Interviewer: The starting design is an 84-residue minibinder against a restriction endonuclease domain-containing protein from Nostocaceae.

The target sequence is: METSKVVTIPNHWTLPKYSLGQRTKQGMIVGVQYCLFENLVVPERDGSWRYAILVSTEDEQVEYISEAGVQLPPEKELRLEIEGEIDFCQRKIENLTQYLEAV

The starting binder is: HRLARVKRGGLTVDVYNNEELPEGLGDSLAAAFIVDEETSDRIWRRTIKAGILADLLPFEEKDHYSIIVKKKNLDRLLDIIFSV

Co-folded model of the target and the binder:
Amino acid sequence: METSKVVTIPNHWTLPKYSLGQRTKQGMIVGVQYCLFENLVVPERDGSWRYAILVSTEDEQVEYISEAGVQLPPEKELRLEIEGEIDFCQRKIENLTQYLEAV
Amino acid sequence: HRLARVKRGGLTVDVYNNEELPEGLGDSLAAAFIVDEETSDRIWRRTIKAGILADLLPFEEKDHYSIIVKKKNLDRLLDIIFSV
Repeated sequence: METSKVVTIPNHWTLPKYSLGQRTKQGMIVGVQYCLFENLVVPERDGSWRYAILVSTEDEQVEYISEAGVQLPPEKELRLEIEGEIDFCQRKIENLTQYLEAV
Repeated sequence: HRLARVKRGGLTVDVYNNEELPEGLGDSLAAAFIVDEETSDRIWRRTIKAGILADLLPFEEKDHYSIIVKKKNLDRLLDIIFSV
């Protein structure tokens, strides 16, 4: 078994293009996986990144999407989505605060 | 440096401080174990479905994997690993 050092990522691995918490057109990334031994001809050279993406926060639906399949939203759409989430959180805080004062 | 070794039912899990990529978890641990690829993928998917942010990284040795989670989620992760 390998030691606890960062050397578990060899030089021939590429770094992941996307990270935990990053928003994509498909949803937020909630897991990152390096697939070294996929059914490929050259497994150690053909390792690839795969992402667990939360595609519906309402239904808690998760899909597993290859790095090539991840789509970043246009900056304008990303800004609108983030602003909407912020507004939703602010309204939720306001409602809970009013409820707390009534209790 | 190994922080702990947990052994149940013929499966051994070694726990390390996480010094690996990706950085996104902060204050995280690596749980390393020896299972086949299909089992490693099942463990990771179950961890994700349980609402635990988790990365799955292979070692260069076949059937050696680690899952990276925040320290607070280690006990829940271990329950998942040993339930497969």

How does it sit on the target?

Designer: It has no reliable placement, so none of its contacts can be trusted. All the structures and binding outcomes here are computed from models of the complex, not measured. Each step makes substitutions in the running best, initially this design, and is compared with it.

Interviewer: What does Y16L+F33G do?

Designer: Predicted affinity falls. The binder gives up aromatic rings in its second and third strands. Glycine generally suits strands poorly, so the fold may suffer, but there are no dependable contacts to consult.

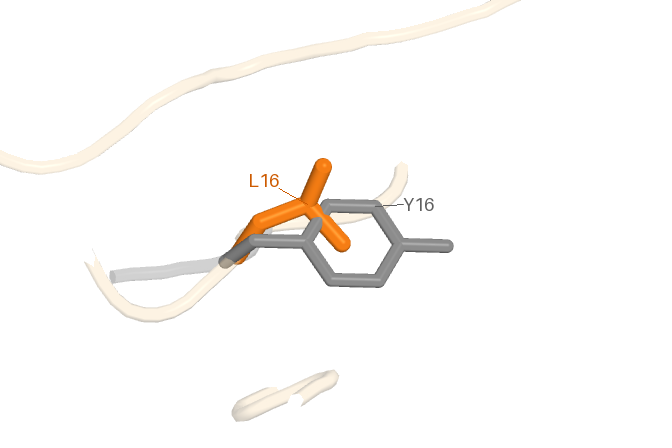
Y16L, with the old binder laid onto the new pose, the old side chain gray and the new one orange; target residues, otherwise blue, are too distant to be drawn. Here and below, any dashes link polar atoms that lie close in one sampled model; a bond that most other predictions lack is treated as absent in the text.

Interviewer: And P22L+E37K?

Designer: The predicted effect is negative. A binder loop loses a rigid proline, and a charge in the first helix flips from negative to positive. With the placement unresolved, either could be responsible.

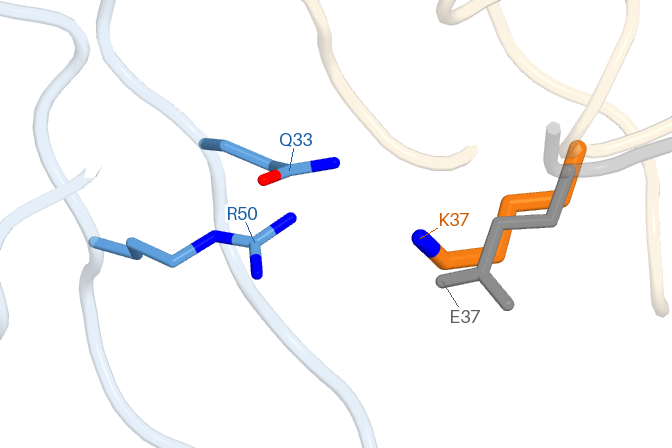
E37K with target Gln33 and Arg50, the old binder laid onto the new pose.

Interviewer: How does Y16F+I48G fare?

Designer: It underperforms in silico. Binder Tyr16 loses only a hydroxyl, while Ile48 in the first helix loses its whole side chain. Glycine could loosen that helix, though this is an inference from general chemistry.

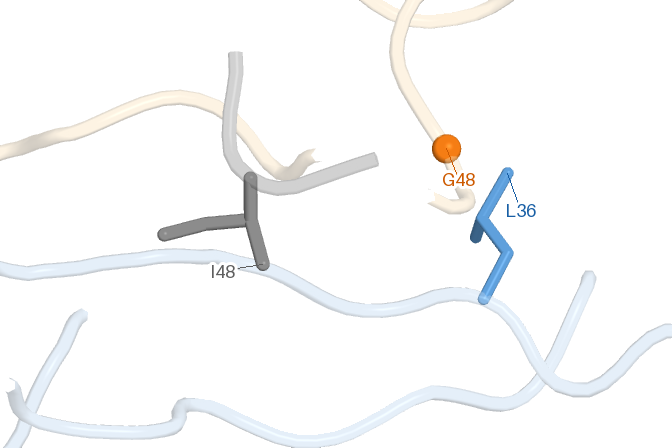
I48G with target Leu36, the old binder superimposed on the new pose.

Interviewer: What about N17T+E19Q?

Designer: The modelled interaction gets weaker. The binder's second strand gains a branched threonine and the following loop loses a negative charge. Both changes look mild, and the uncertain complex offers no explanation.

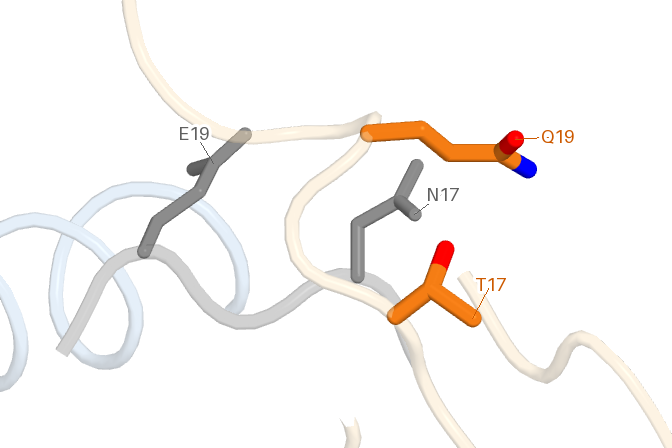
N17T+E19Q, the old binder laid onto the new pose, with no target residue near enough to draw.

Interviewer: What happens with E20K+P58A?

Designer: That is a predicted loss. It reverses a charge in a binder loop and frees the backbone of the fourth strand from proline's constraint. Neither change can be tied to a trustworthy contact.

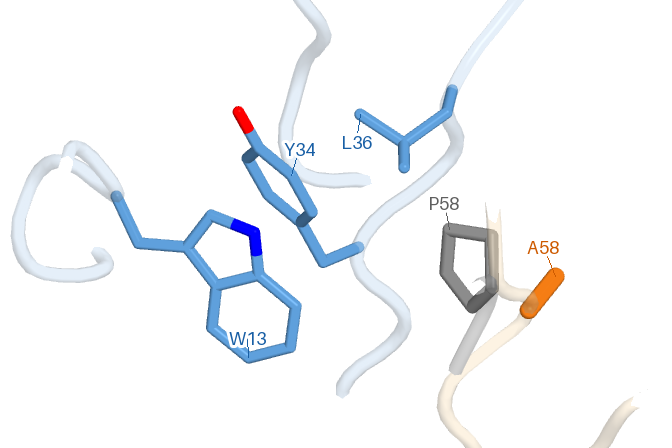
P58A with target Trp13, Tyr34 and Leu36.

Interviewer: And Y16K+A54N?

Designer: Predicted affinity drops. Lysine puts a charge in the binder's second strand, and asparagine adds a polar amide to the fourth. The binder still has no settled position, leaving the cause open.

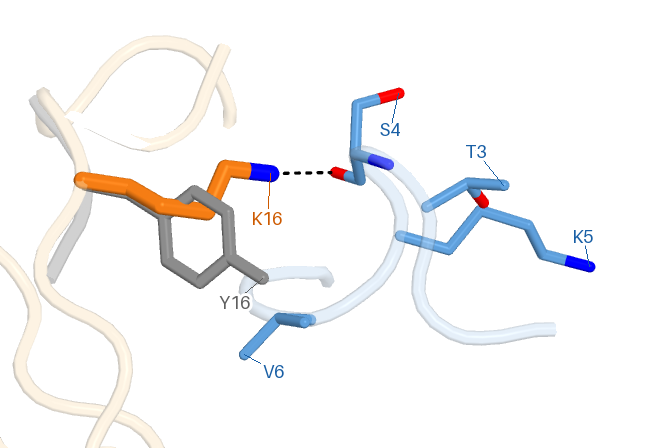
Y16K with target Thr3, Ser4, Lys5 and Val6, the old binder overlaid on the new pose.

Interviewer: How about F33S+E60W?

Designer: Predicted affinity is essentially unchanged. The binder loses an aromatic ring from its third strand and gains one in a loop. The two could be neutral or could cancel; without a reliable placement, there is no telling.

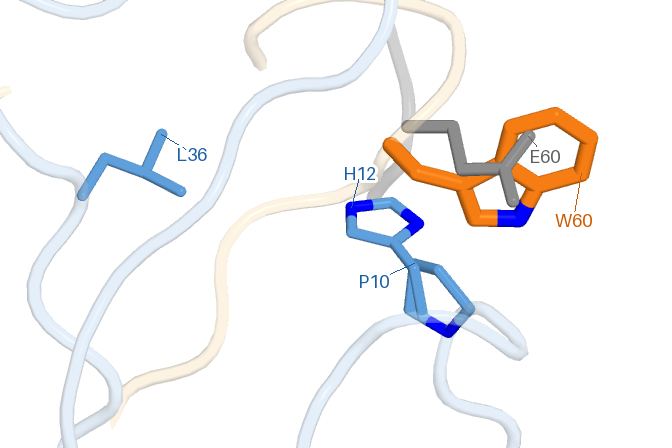
E60W with target Pro10, His12 and Leu36.

Interviewer: What comes of N17I+P58K?

Designer: The pair has a negative predicted effect. The binder's second strand gains a hydrophobic side chain and its fourth a positive one. Both replacements of Pro58 accompany losses, hinting that proline is useful there, but neither comes alone.

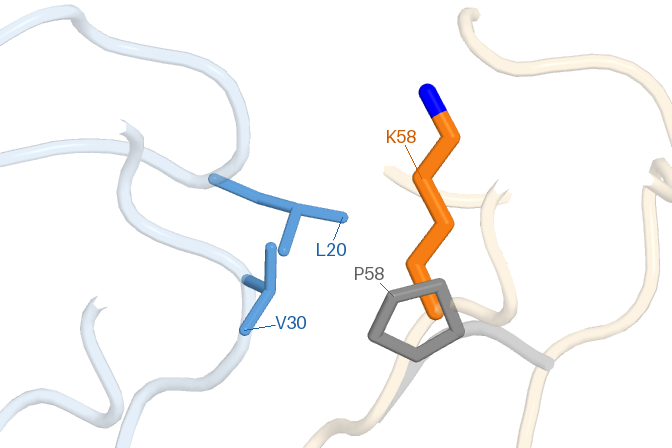
P58K with target Leu20 and Val30, the old binder laid onto the new pose.

Interviewer: And W44Q+A54Q?

Designer: The modelled interaction weakens, so the start remains the running best. Glutamine replaces a large ring in the binder's first helix and a methyl group in its fourth strand. Losing nonpolar character may matter, although no dependable contacts show it.

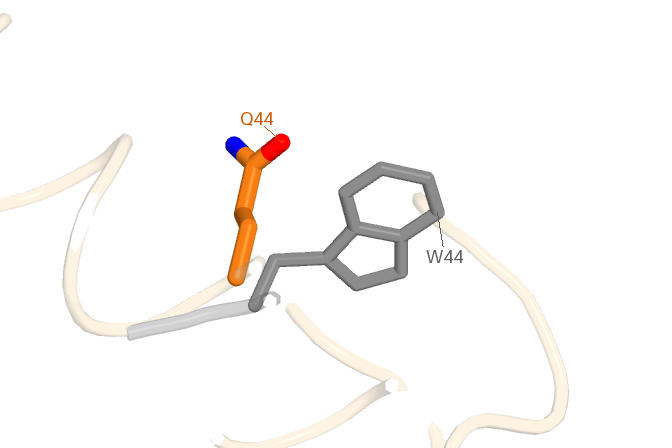
W44Q, the old binder overlaid on the new pose, with no target residue close enough to draw.

Interviewer: What does H1S+E23F do?

Designer: It brings a large predicted gain and becomes the running best. The binder now has a defined placement, with a backbone hydrogen bond linking its Ser1 to target Ser4. Binder Phe23, in a loop, makes no consistent target contact. Exchanging a carboxylate for a nonpolar ring may ease the approach to a hydrophobic surface, but the contacts hardly explain so large a gain, and neither substitution can take sole credit.

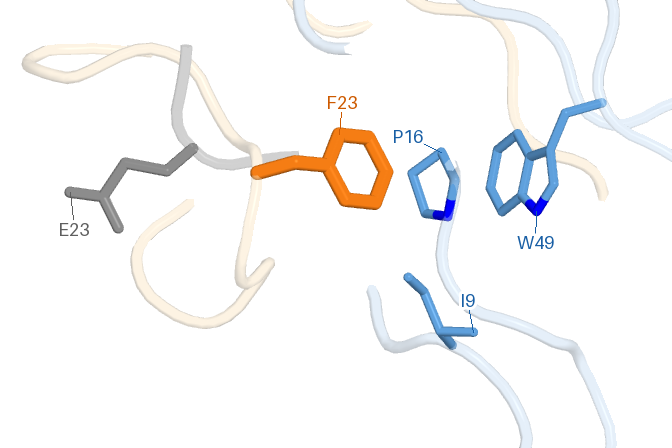
E23F with target Ile9, Pro16 and Trp49.

Interviewer: On that background, what about N18H+L57F?

Designer: Predicted affinity falls. Binder position 18 only grazes target Val7, before and after. Binder Leu57 rests against target Trp49, and phenylalanine keeps that contact while also reaching target Ile9. However, binder Ala54 loses its backbone hydrogen bond with target Val30. The larger ring may push the fourth strand out of alignment, costing more than the added packing returns.

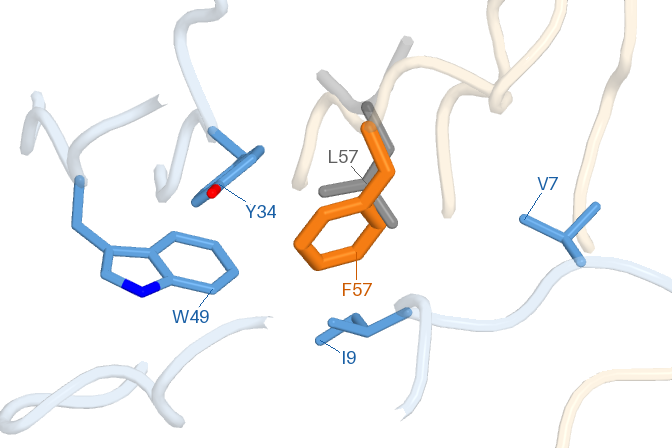
L57F with target Val7, Ile9, Tyr34 and Trp49.

Interviewer: How does E20S+F59G compare?

Designer: It outperforms the running best in silico, and both loop substitutions carry forward. Binder Glu20 has no lasting contact, whereas Ser20 lies against target Val7 and hydrogen-bonds to its backbone. Binder position 59 gives up its packing against that valine and, as glycine, makes a backbone hydrogen bond to target Arg45. Smaller residues may let these loops approach closely enough for polar contacts.

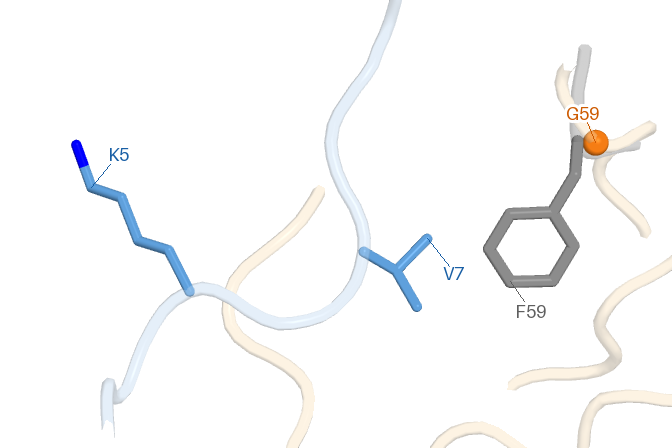
F59G with target Lys5 and Val7.

Interviewer: And S20P+L53Q?

Designer: The prediction is about level, so the pair is not kept. Proline at binder position 20 loses both the hydrogen bond and the packing with target Val7. Binder Gln53 leans on target Val30 just as leucine does. This suggests the serine's contacts are dispensable, unless glutamine compensates.

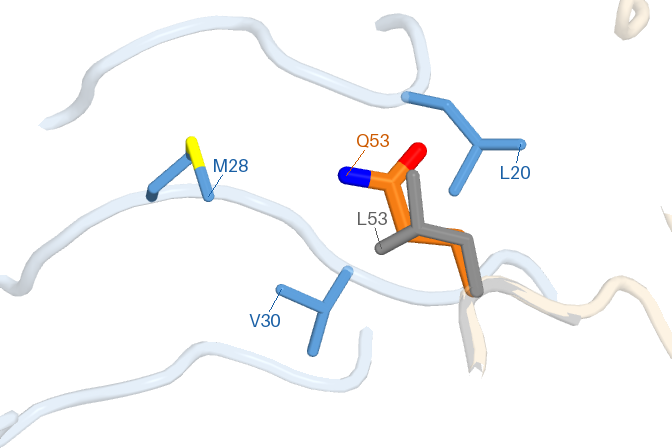
L53Q with target Leu20, Met28 and Val30.

Interviewer: What happens with E19R+K62R?

Designer: The modelled interaction holds steady, and the running best stays. Binder position 19 has no regular partner with either charge, and position 62 loses a glancing touch on target Arg45. Binder Lys49 also comes away from target Val62. These loop positions seem peripheral.

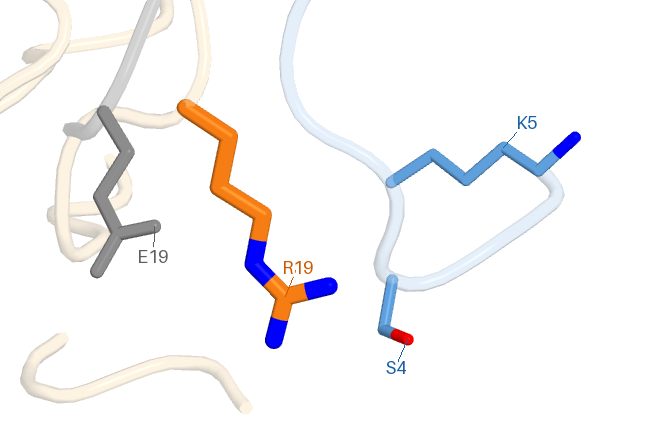
E19R with target Ser4 and Lys5.

Interviewer: And E19K+F23I?

Designer: Predicted affinity falls sharply. Binder Lys19 now brushes target Val6. Binder Phe23, which only skims target Leu20 in the running best, becomes an isoleucine packed against target Val32. Binder Lys49 loses target Val62, but that also happens in the previous, neutral step. Since that step also tolerates a positive charge at position 19, losing the ring is the likelier cause, though the contacts do not explain the size of the loss.

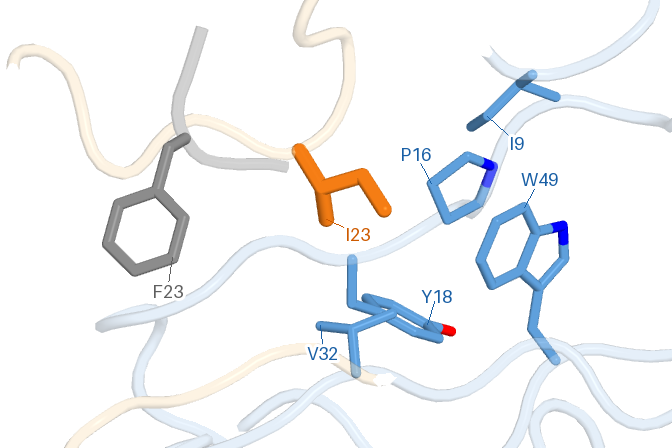
F23I with target Ile9, Pro16, Tyr18, Val32 and Trp49, the old binder laid onto the new pose.

Interviewer: What does D55S+S66H do?

Designer: The modelled interaction gets stronger, making this the running best. Binder Asp55 contacts target Leu20 and Val32 and hydrogen-bonds to the Val32 backbone. Serine keeps only the packing against Val32, while neighbouring binder Ala54 gains a backbone-to-backbone hydrogen bond with that residue. In the binder's fifth strand, position 66 loses a faint contact with target Val7, and binder Lys49 parts from target Val62. Removing a charge beside hydrophobic residues may allow better strand pairing, although the two substitutions are not separated.

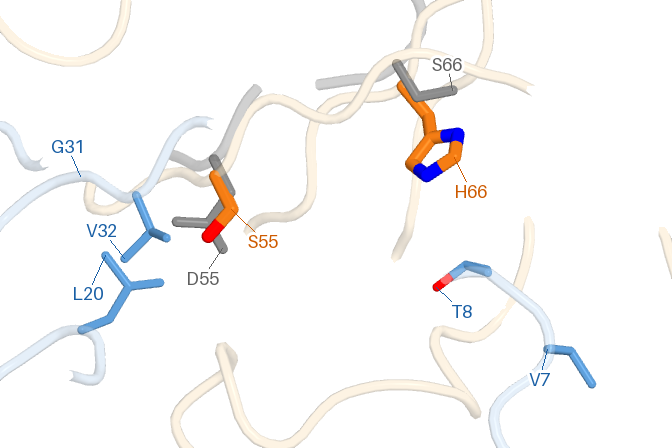
D55S+S66H with target Val7, Thr8, Leu20, Gly31 and Val32.

Interviewer: Which design is best overall?

Designer: The one combining H1S+E23F, E20S+F59G and D55S+S66H. It far outperforms the start in silico, and its interface is predicted with confidence.

Its sequence is: SRLARVKRGGLTVDVYNNESLPFGLGDSLAAAFIVDEETSDRIWRRTIKAGILASLLPGEEKDHYHIIVKKKNLDRLLDIIFSV

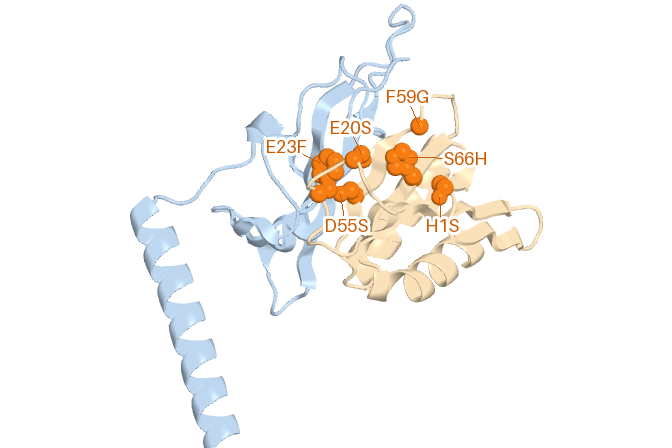
The whole final complex, target pale blue and binder pale orange, with side chains that differ from the start as orange spheres.

Interviewer: So what does this target want from a binder?

Designer: The predictions favor a paired strand surrounded by hydrophobic packing. The backbone of binder Ala54 bonds with target Val30 and Val32, and that of binder Leu56 with target Val32 and Tyr34. Small, uncharged Ser55 fits between them. Binder Leu57 meets target Trp49, binder Pro58 nestles against target Trp13, Tyr34 and Leu36, and binder Gly59 offers its backbone to target Arg45.

Nonpolar loop residues extend that surface. In the final complex, the ring of binder Phe23 sits against target Ile9, Pro16, Val32 and Trp49, while binder Leu21 and Leu25 cover target Ile9 and Leu20, respectively.

The first helix supplies bulk and a complementary charge. Binder Trp44 lies across target Gly31, Val32, Gln33, Ala52 and Tyr64, and binder Ile48 meets target Val30, Ala52 and Val62. Binder Asp41 hydrogen-bonds to target Gln33 and forms a salt bridge with target Arg50, although binder Arg45 puts a like charge near that arginine.

Because every substitution comes paired, the cautions are inferences. The predictions favor keeping binder Trp44, Ile48 and Pro58, an aromatic ring over glutamate or isoleucine at position 23, and small residues at 55 and 59. They argue against an acid at 55, and against extra bulk at 57 that gains packing at the expense of backbone pairing.